Side-chain swaps in a minibinder against a Bifidobacterium helix-turn-helix protein

The target, a helix-turn-helix domain-containing protein from Bifidobacterium: MPNTKHAALLTIQEVASVANVSESTVKRWIASGELPRIKLGRRKPNRVRDNRPVRLRIKDVAKLIGATLEDIQTALAGTTGASK

The starting design, a 78-residue minibinder: HFFLFFSFSDNSSERELRRIIRELGREAEKYAPDRRNFERELVRLNLRINVYLRKGDYRRARRALREIARLIYEAQSQ

The predicted pose of the binder on its target:
């Protein structure tokens, strides 16, 4: 049984870190549709722009990279402070 | 010239590996946006390196890093 549940959702920074690319590159993947995005929480109706935090599913990242979920989780354990 | 950064002791310390990873990442960014196949191979190798470093498998990390250097060299030659 894993001692830590790695997030099913990753931040742009976490994806950039494990892939050793810029955050701009990750944003480009989102904009091109190669990496589906998720907005966390309810949309705030009094806002002109939807500024909810962006998250990325670990399975979609794994598919994009051609890696296993386990490999991404192992890499995250070494590159983030959020999910340790 | 690029391969000289990788004269590449099989004994390179983790600190040296992380420095080389950063330098290769900067060099690779010049080619990645325009070449989707290169970008995908680079990202796959980068993930492998991060996994190997986390496991303390520096030998495999160095081997994957040399492969990244080869990919960048080939990209520069096209």
């Amino acid at each position: 049984m894993p001692n830590t549940k790695h997030a099913a959702l990753l931040t742009i920074q976490e994806v950039a870190s494990v892939a050793n690319v810029s955050e701009s590159t990750v944003k480009r993947w989102i904009a091109s549709g190669e990496l589906p995005r998720i907005k966390l929480g309810r949309r705030k109706p009094n806002r002109v722009r939807d500024n909810r935090p962006v998250r990325l599913r670990i399975k979609d990242v794994a598919k994009l990279i051609g890696a296993t979920l386990e490999d991404i989780q192992t890499a995250l354990a070494g590159t983030t402070g959020a999910s340790k | 010239h690029f391969f000289l950064f990788f004269s590449f002791s099989d004994n390179s310390s983790e600190r040296e590996l992380r420095r080389i990873i950063r330098e290769l990442g900067r060099e690779a960014e010049k080619y990645a946006p325009d070449r989707r196949n290169f970008e995908r191979e680079l990202v796959r190798l980068n993930l492998r390196i991060n996994v190997y470093l986390r496991k303390g498998d520096y030998r495999r990390a160095r081997r994957a890093l040399r492969e990244i250097a080869r990919l960048i060299y080939e990209a520069q030659s096209q």

The site ran from target S17 through the N20–S22 loop to R28, W29 and E34, and took in L64, I65 and a helical stretch from D71 onward. The binder laid its second helix across this surface, while its first helix met the loop.

None of these binders was made or assayed, so every structure and outcome here is a computed prediction. Each round was built on the working design, the best one up to that point, and compared with it. All swaps were in the binder.

Round 1. R36->T replaced a second-helix arginine that formed a salt bridge with target E34. The swap was predicted to be roughly neutral for binding and was not kept. T36 made no lasting contact with the target, which suggests that this bridge contributed little.

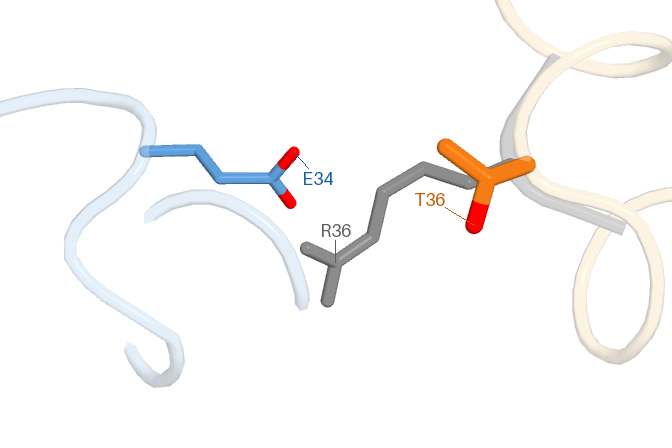
R36->T beside target E34, with the old side chain in gray, the new one in orange and the target in blue. Here and below, any dashes link polar atoms that lie close in one sampled model; the text follows the consensus of the predictions, so the two can differ.

Round 2. E39->P removed a second-helix glutamate that paired with target R28, and both hydrogen-bonded to and lay against target W29. The variant was modelled as a worse binder than the working design and could not be placed reliably on the target. Proline offers neither the charge nor the hydrogen bond, and it may also have distorted the helix.

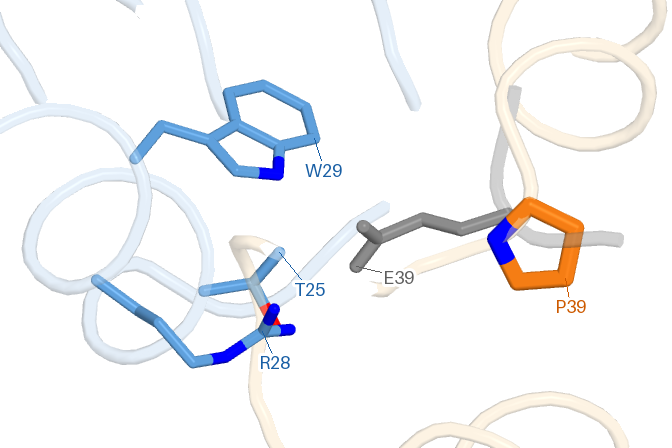
E39->P laid onto the earlier design's pose, near target T25, R28 and W29.

Round 3. P33->A changed a proline in the loop between the helices, where it only grazed target R28. Predicted affinity rose sharply, and this became the working design. A33 still only grazed R28, but binder E29 now rested against target S22, and binder N46 gained a hydrogen bond to the backbone of target N20. A more flexible loop may have let both helices settle into place.

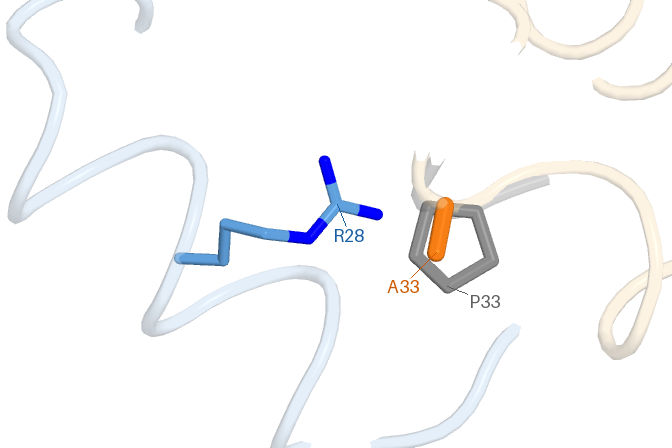
P33->A near target R28.

Round 4. I21->Q + E29->Q altered the first helix. I21 had made a backbone hydrogen bond with target N20, while E29 lay against target V21 and S22 and hydrogen-bonded to S22 and T25. The pair was computed to be strongly affinity-reducing. The glutamines merely brushed N20 and S22, and binder N46 lost its backbone bonds to target A19 and N20. The hold on the target loop apparently loosened, though either swap could have been responsible.

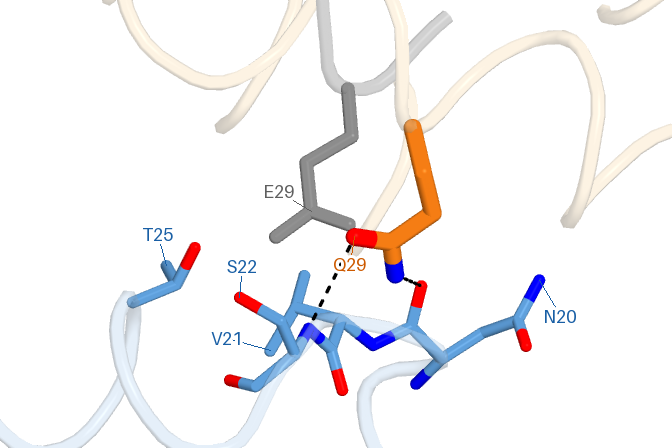
E29->Q with target N20, V21, S22 and T25.

Round 5. E39->Q + R40->K + N50->T changed three polar residues of the second helix. E39 had engaged target R28 and W29, and R40 had bridged to target E34. N50 had hydrogen-bonded to the backbone of target S17 and V18 and touched A75. The set was predicted to be very unfavorable for binding, and no trustworthy complex emerged. Glutamine lacks the charge to pair with R28, and threonine may be too short to reach that backbone, but the effects could not be separated.

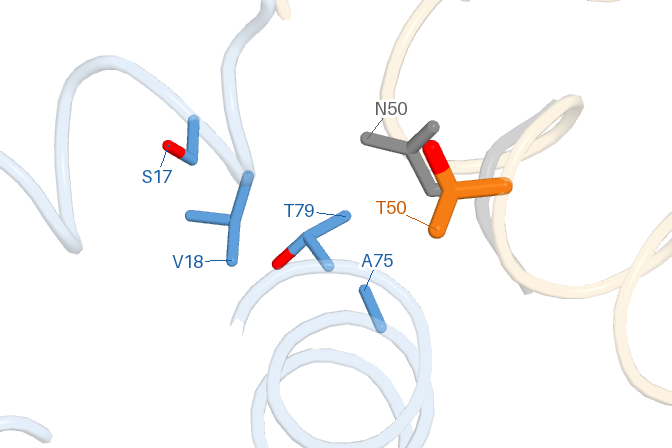
N50->T laid onto the earlier design's pose, near target S17, V18, A75 and T79.

Round 6. V51->I enlarged a second-helix valine that sat against target D71 and T74. The result was a much worse predicted binder than the working design. I51 kept those contacts and reached target A75. Binder L47 picked up target D71, while N46 lost its bond to the N20 backbone. With its neighbors unchanged, the extra bulk may have nudged the helix out of position.

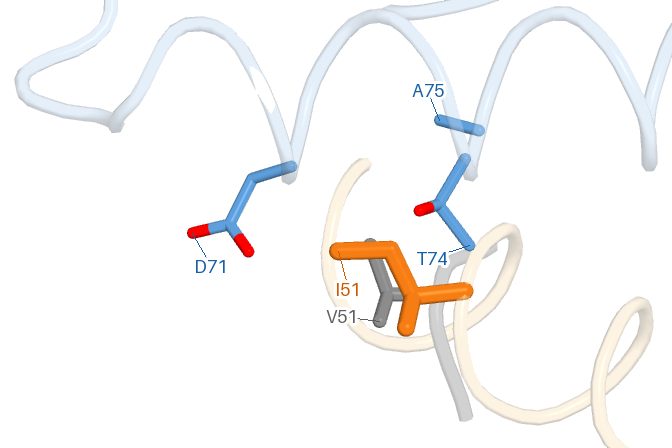
V51->I with target D71, T74 and A75.

Round 7. G25->R + E39->P + V43->I involved both helices. G25 had been just within reach of target N20, E39 had held target R28 and W29, and V43 had nestled against target W29 and I65. Modelled affinity fell steeply, and the binder's position became uncertain. E39->P had already hurt alone, so little could be inferred about the other swaps.

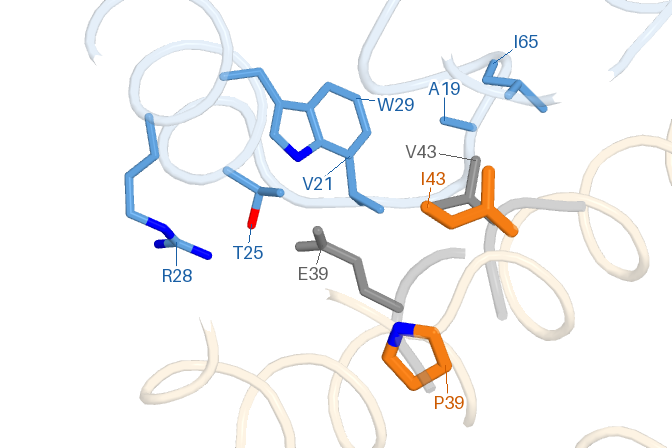
V43->I and E39->P with target A19, V21, T25, R28, W29 and I65.

Round 8. A33->V + L47->F changed the loop alanine that skimmed target R28 and a second-helix leucine that contacted target I65 and I72. The prediction marked the pair as strongly affinity-reducing, with no dependable bound structure. An aromatic ring may have been too large for that hydrophobic spot, or the branched valine may have constrained the loop.

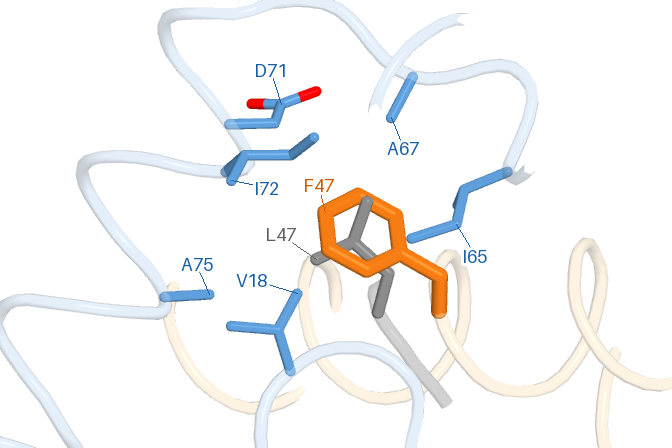
L47->F with target V18, I65, A67, D71, I72 and A75.

Round 9. D34->A removed a loop aspartate that had no persistent contact with the target. It was predicted to be highly unfavorable for binding. A34 made no such contact either, and the only addition was binder L47 touching target A67. The contacts do not explain this result, although aspartates often help to shape turns.

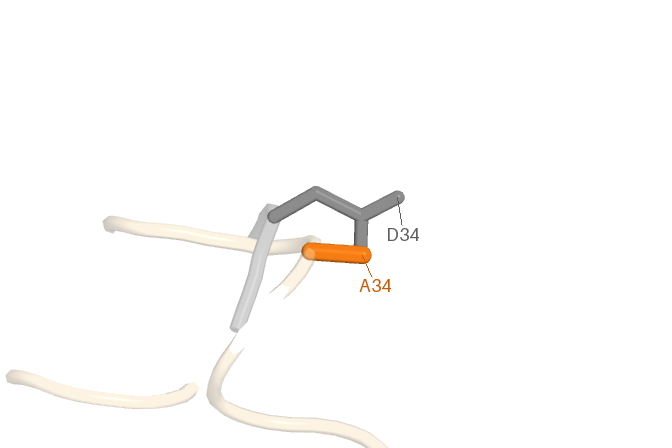
D34->A, with no target residue close enough to be drawn.

Round 10. R40->Y + R44->K replaced two second-helix arginines, the first paired with target E34 and the second in faint contact with target I65. The variant was modelled as a far weaker binder, and its docking was unreliable. Tyrosine cannot form the salt bridge and lysine has fewer ways to hydrogen-bond than arginine, so either swap might have mattered.

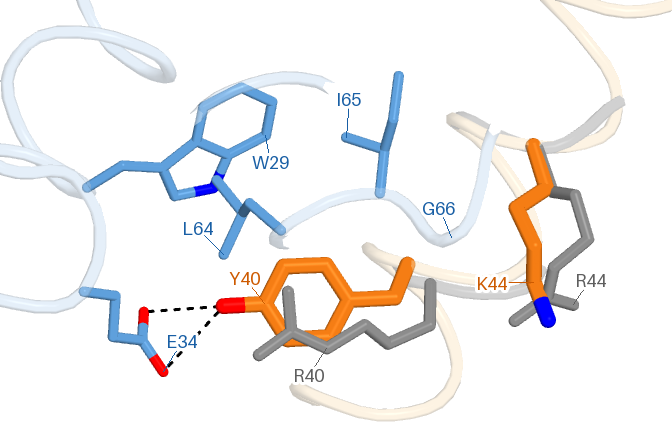
R40->Y and R44->K with target W29, E34, L64, I65 and G66.

Round 11. A33->N + R40->M + V51->I changed the residues that skimmed target R28, bridged to target E34 and lay against target D71 and T74, respectively. Expected affinity dropped a long way. N33 hydrogen-bonded to R28, M40 met target W29 and L64, and I51 added target A75. However, binder N46 lost its backbone bonds to target A19 and N20, and binder L47 left target I65. The new contacts seem to have come at the expense of central ones, and V51->I had already been costly alone.

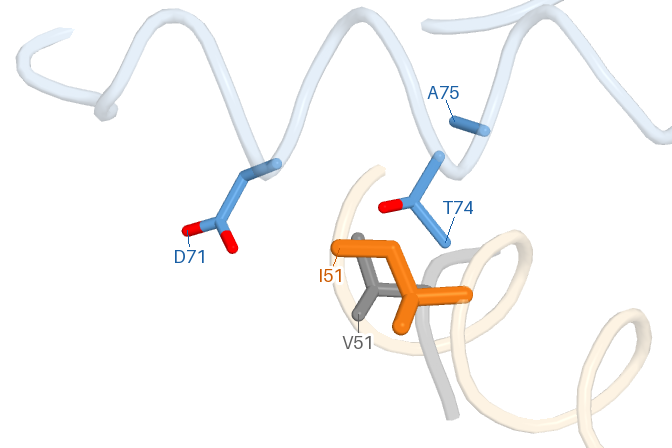
V51->I with target D71, T74 and A75.

Round 12. R22->H + E29->L + L47->Y replaced a first-helix arginine with no stable target contact, the glutamate bonded to target S22 and T25, and the leucine against target I65 and I72. The combination was computed to be strongly affinity-reducing and gave no convincing placement. A leucine side chain cannot accept hydrogen bonds, and tyrosine may have crowded position 47, but neither was tested alone.

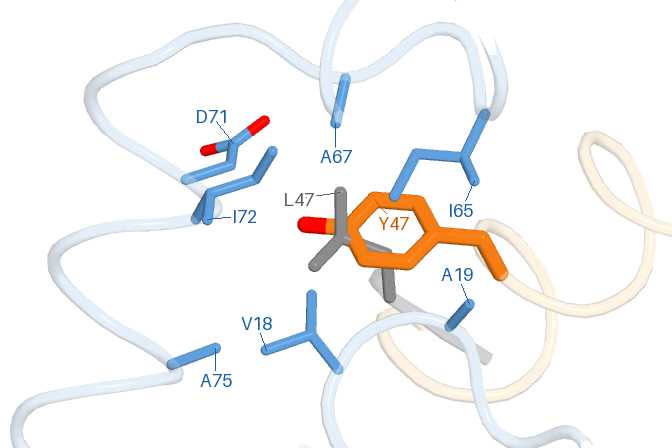
L47->Y with target V18, A19, I65, A67, D71, I72 and A75.

Round 13. E39->V put a small hydrophobic residue in place of the glutamate that engaged target R28 and W29. The swap was predicted to be very unfavorable for binding, and the bound arrangement was left in doubt. This single change, involving no proline, strengthened the inference that glutamate's charge and hydrogen bonding mattered here.

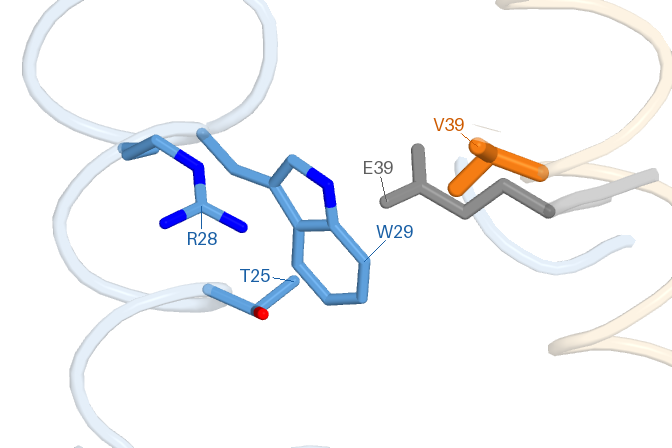
E39->V with target T25, R28 and W29.

Round 14. R44->V shortened the arginine that lightly touched target I65. The variant was a worse predicted binder than the working design. V44 sat more fully against I65, and binder L47 reached target A67, so the contacts do not account for the decline. Valine's low preference for helices is one possible cause.

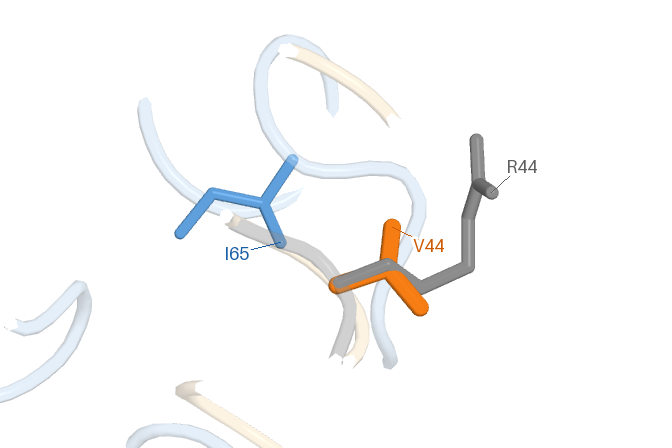
R44->V beside target I65.

Round 15. L47->V + V51->I shrank the residue against target I65 and I72 and enlarged the one against target D71 and T74, a helical turn away. Predicted affinity rose, and the pair entered the working design. V47 contacted target V18 and I65, and I51 added target A75. Binder R18 now hydrogen-bonded to the backbone of target G78 and touched G81, although binder N46 lost its bond to the N20 backbone. Since V51->I had done badly alone, the smaller residue at 47 probably let the helix accommodate it. L47->V was never tried by itself.

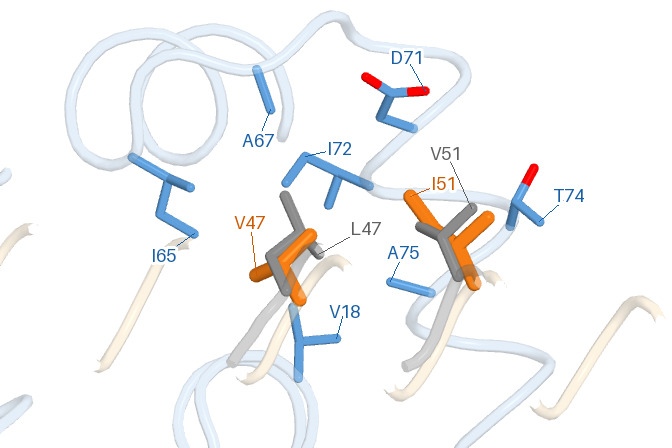
L47->V and V51->I with target V18, I65, A67, D71, I72, T74 and A75.

Round 16. E29->D + R36->P shortened the glutamate bonded to target S22 and T25 and removed the arginine paired with target E34. The pair was modelled as strongly affinity-reducing, without a credible docked structure. Losing that salt bridge had mattered little in round 1, so aspartate's shorter reach or proline's effect on the helix is a likelier cause.

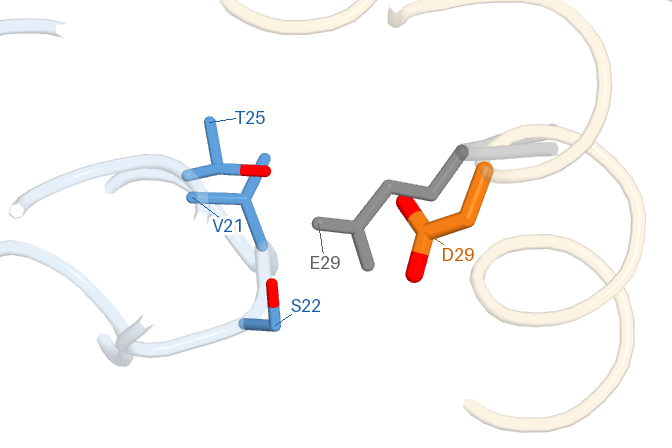
E29->D laid onto the earlier design's pose, near target V21, S22 and T25.

Round 17. I21->F + N37->D + G56->R changed the isoleucine that made a backbone hydrogen bond with target N20, plus a second-helix residue and a loop residue, neither in regular contact with the target. The set was predicted to be favorable for binding and was carried forward. F21 kept the bond and also lay against N20, while D37 and R56 stayed clear of the target. Binder N46 regained the N20 backbone, and binder R54 touched target G78. The ring's broad face may suit N20, but no swap here could be credited alone.

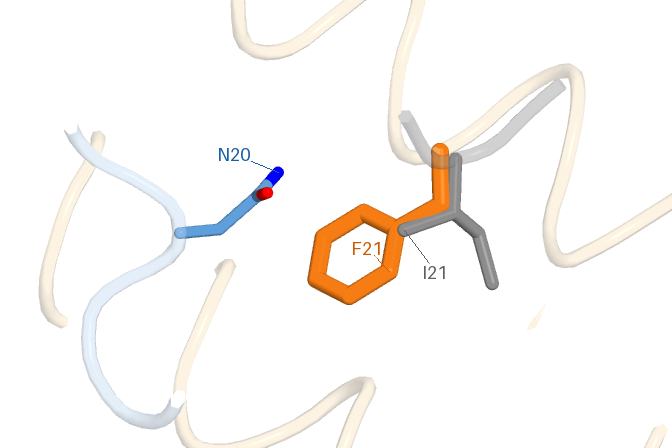
I21->F beside target N20.

Round 18. R36->K exchanged one positive residue for another at the salt bridge with target E34. The variant was expected to bind about as well as the working design, which stayed unchanged. K36 kept the bridge but sat near the positive target R28, and binder E39 came close to the negative E34. As in round 1, the position appeared tolerant.

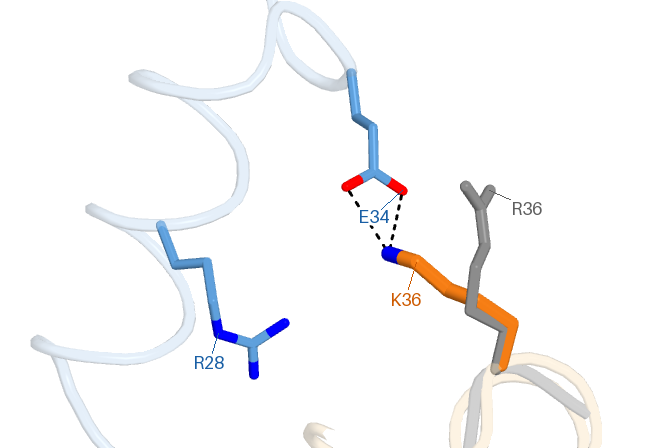
R36->K with target R28 and E34.

Round 19. E29->A + E39->R + K55->R replaced the glutamate at target S22 and T25, the glutamate at target R28 and W29, and a second-helix lysine that brushed target T74. Computed affinity fell sharply, and no reliable binding mode was found. Alanine gives up the side-chain hydrogen bonds, and arginine at 39 would be expected to repel R28, though the individual costs are unknown.

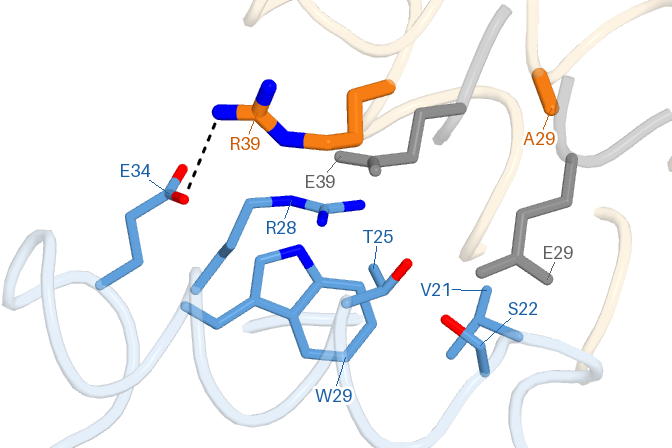
E39->R and E29->A with target V21, S22, T25, R28, W29 and E34.

The best design overall came from round 17 and carried I21->F + P33->A + N37->D + L47->V + V51->I + G56->R. It was predicted to bind far better than the starting design, with a confidently modelled interface.

Its sequence: HFFLFFSFSDNSSERELRRIFRELGREAEKYAADRRDFERELVRLNVRINIYLRKRDYRRARRALREIARLIYEAQSQ

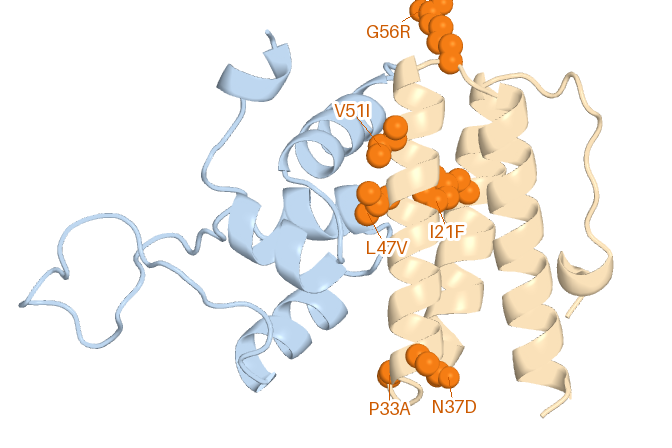
The final complex, with the target in pale blue, the binder in pale orange and the side chains that differ from the start as orange spheres.

Against this target, the predictions favor two glutamates on the binder: E39 facing target R28 and W29, and E29 facing target S22 and T25. Every variant that replaced either fared worse, although only position 39 was tested alone. Binder N46 and N50 supply amide side chains that hydrogen-bond to the target backbone from S17 to N20, and F21 covers target N20. Binder R18 and R54 reach the region around target G78.

In the hydrophobic center, the predictions favor compact side chains with their sizes chosen together: binder V43 against target W29 and I65, V47 against target V18 and I65, and I51 against target D71, T74 and A75. In the binder's loop they favor alanine over proline at 33 and keeping D34, while position 36 tolerates threonine or lysine. They argue against proline at 39, valine at 44 and isoleucine at 51 alongside leucine at 47. Aromatic rings at 47 and replacements for R40 also look risky, though these appeared only alongside other swaps.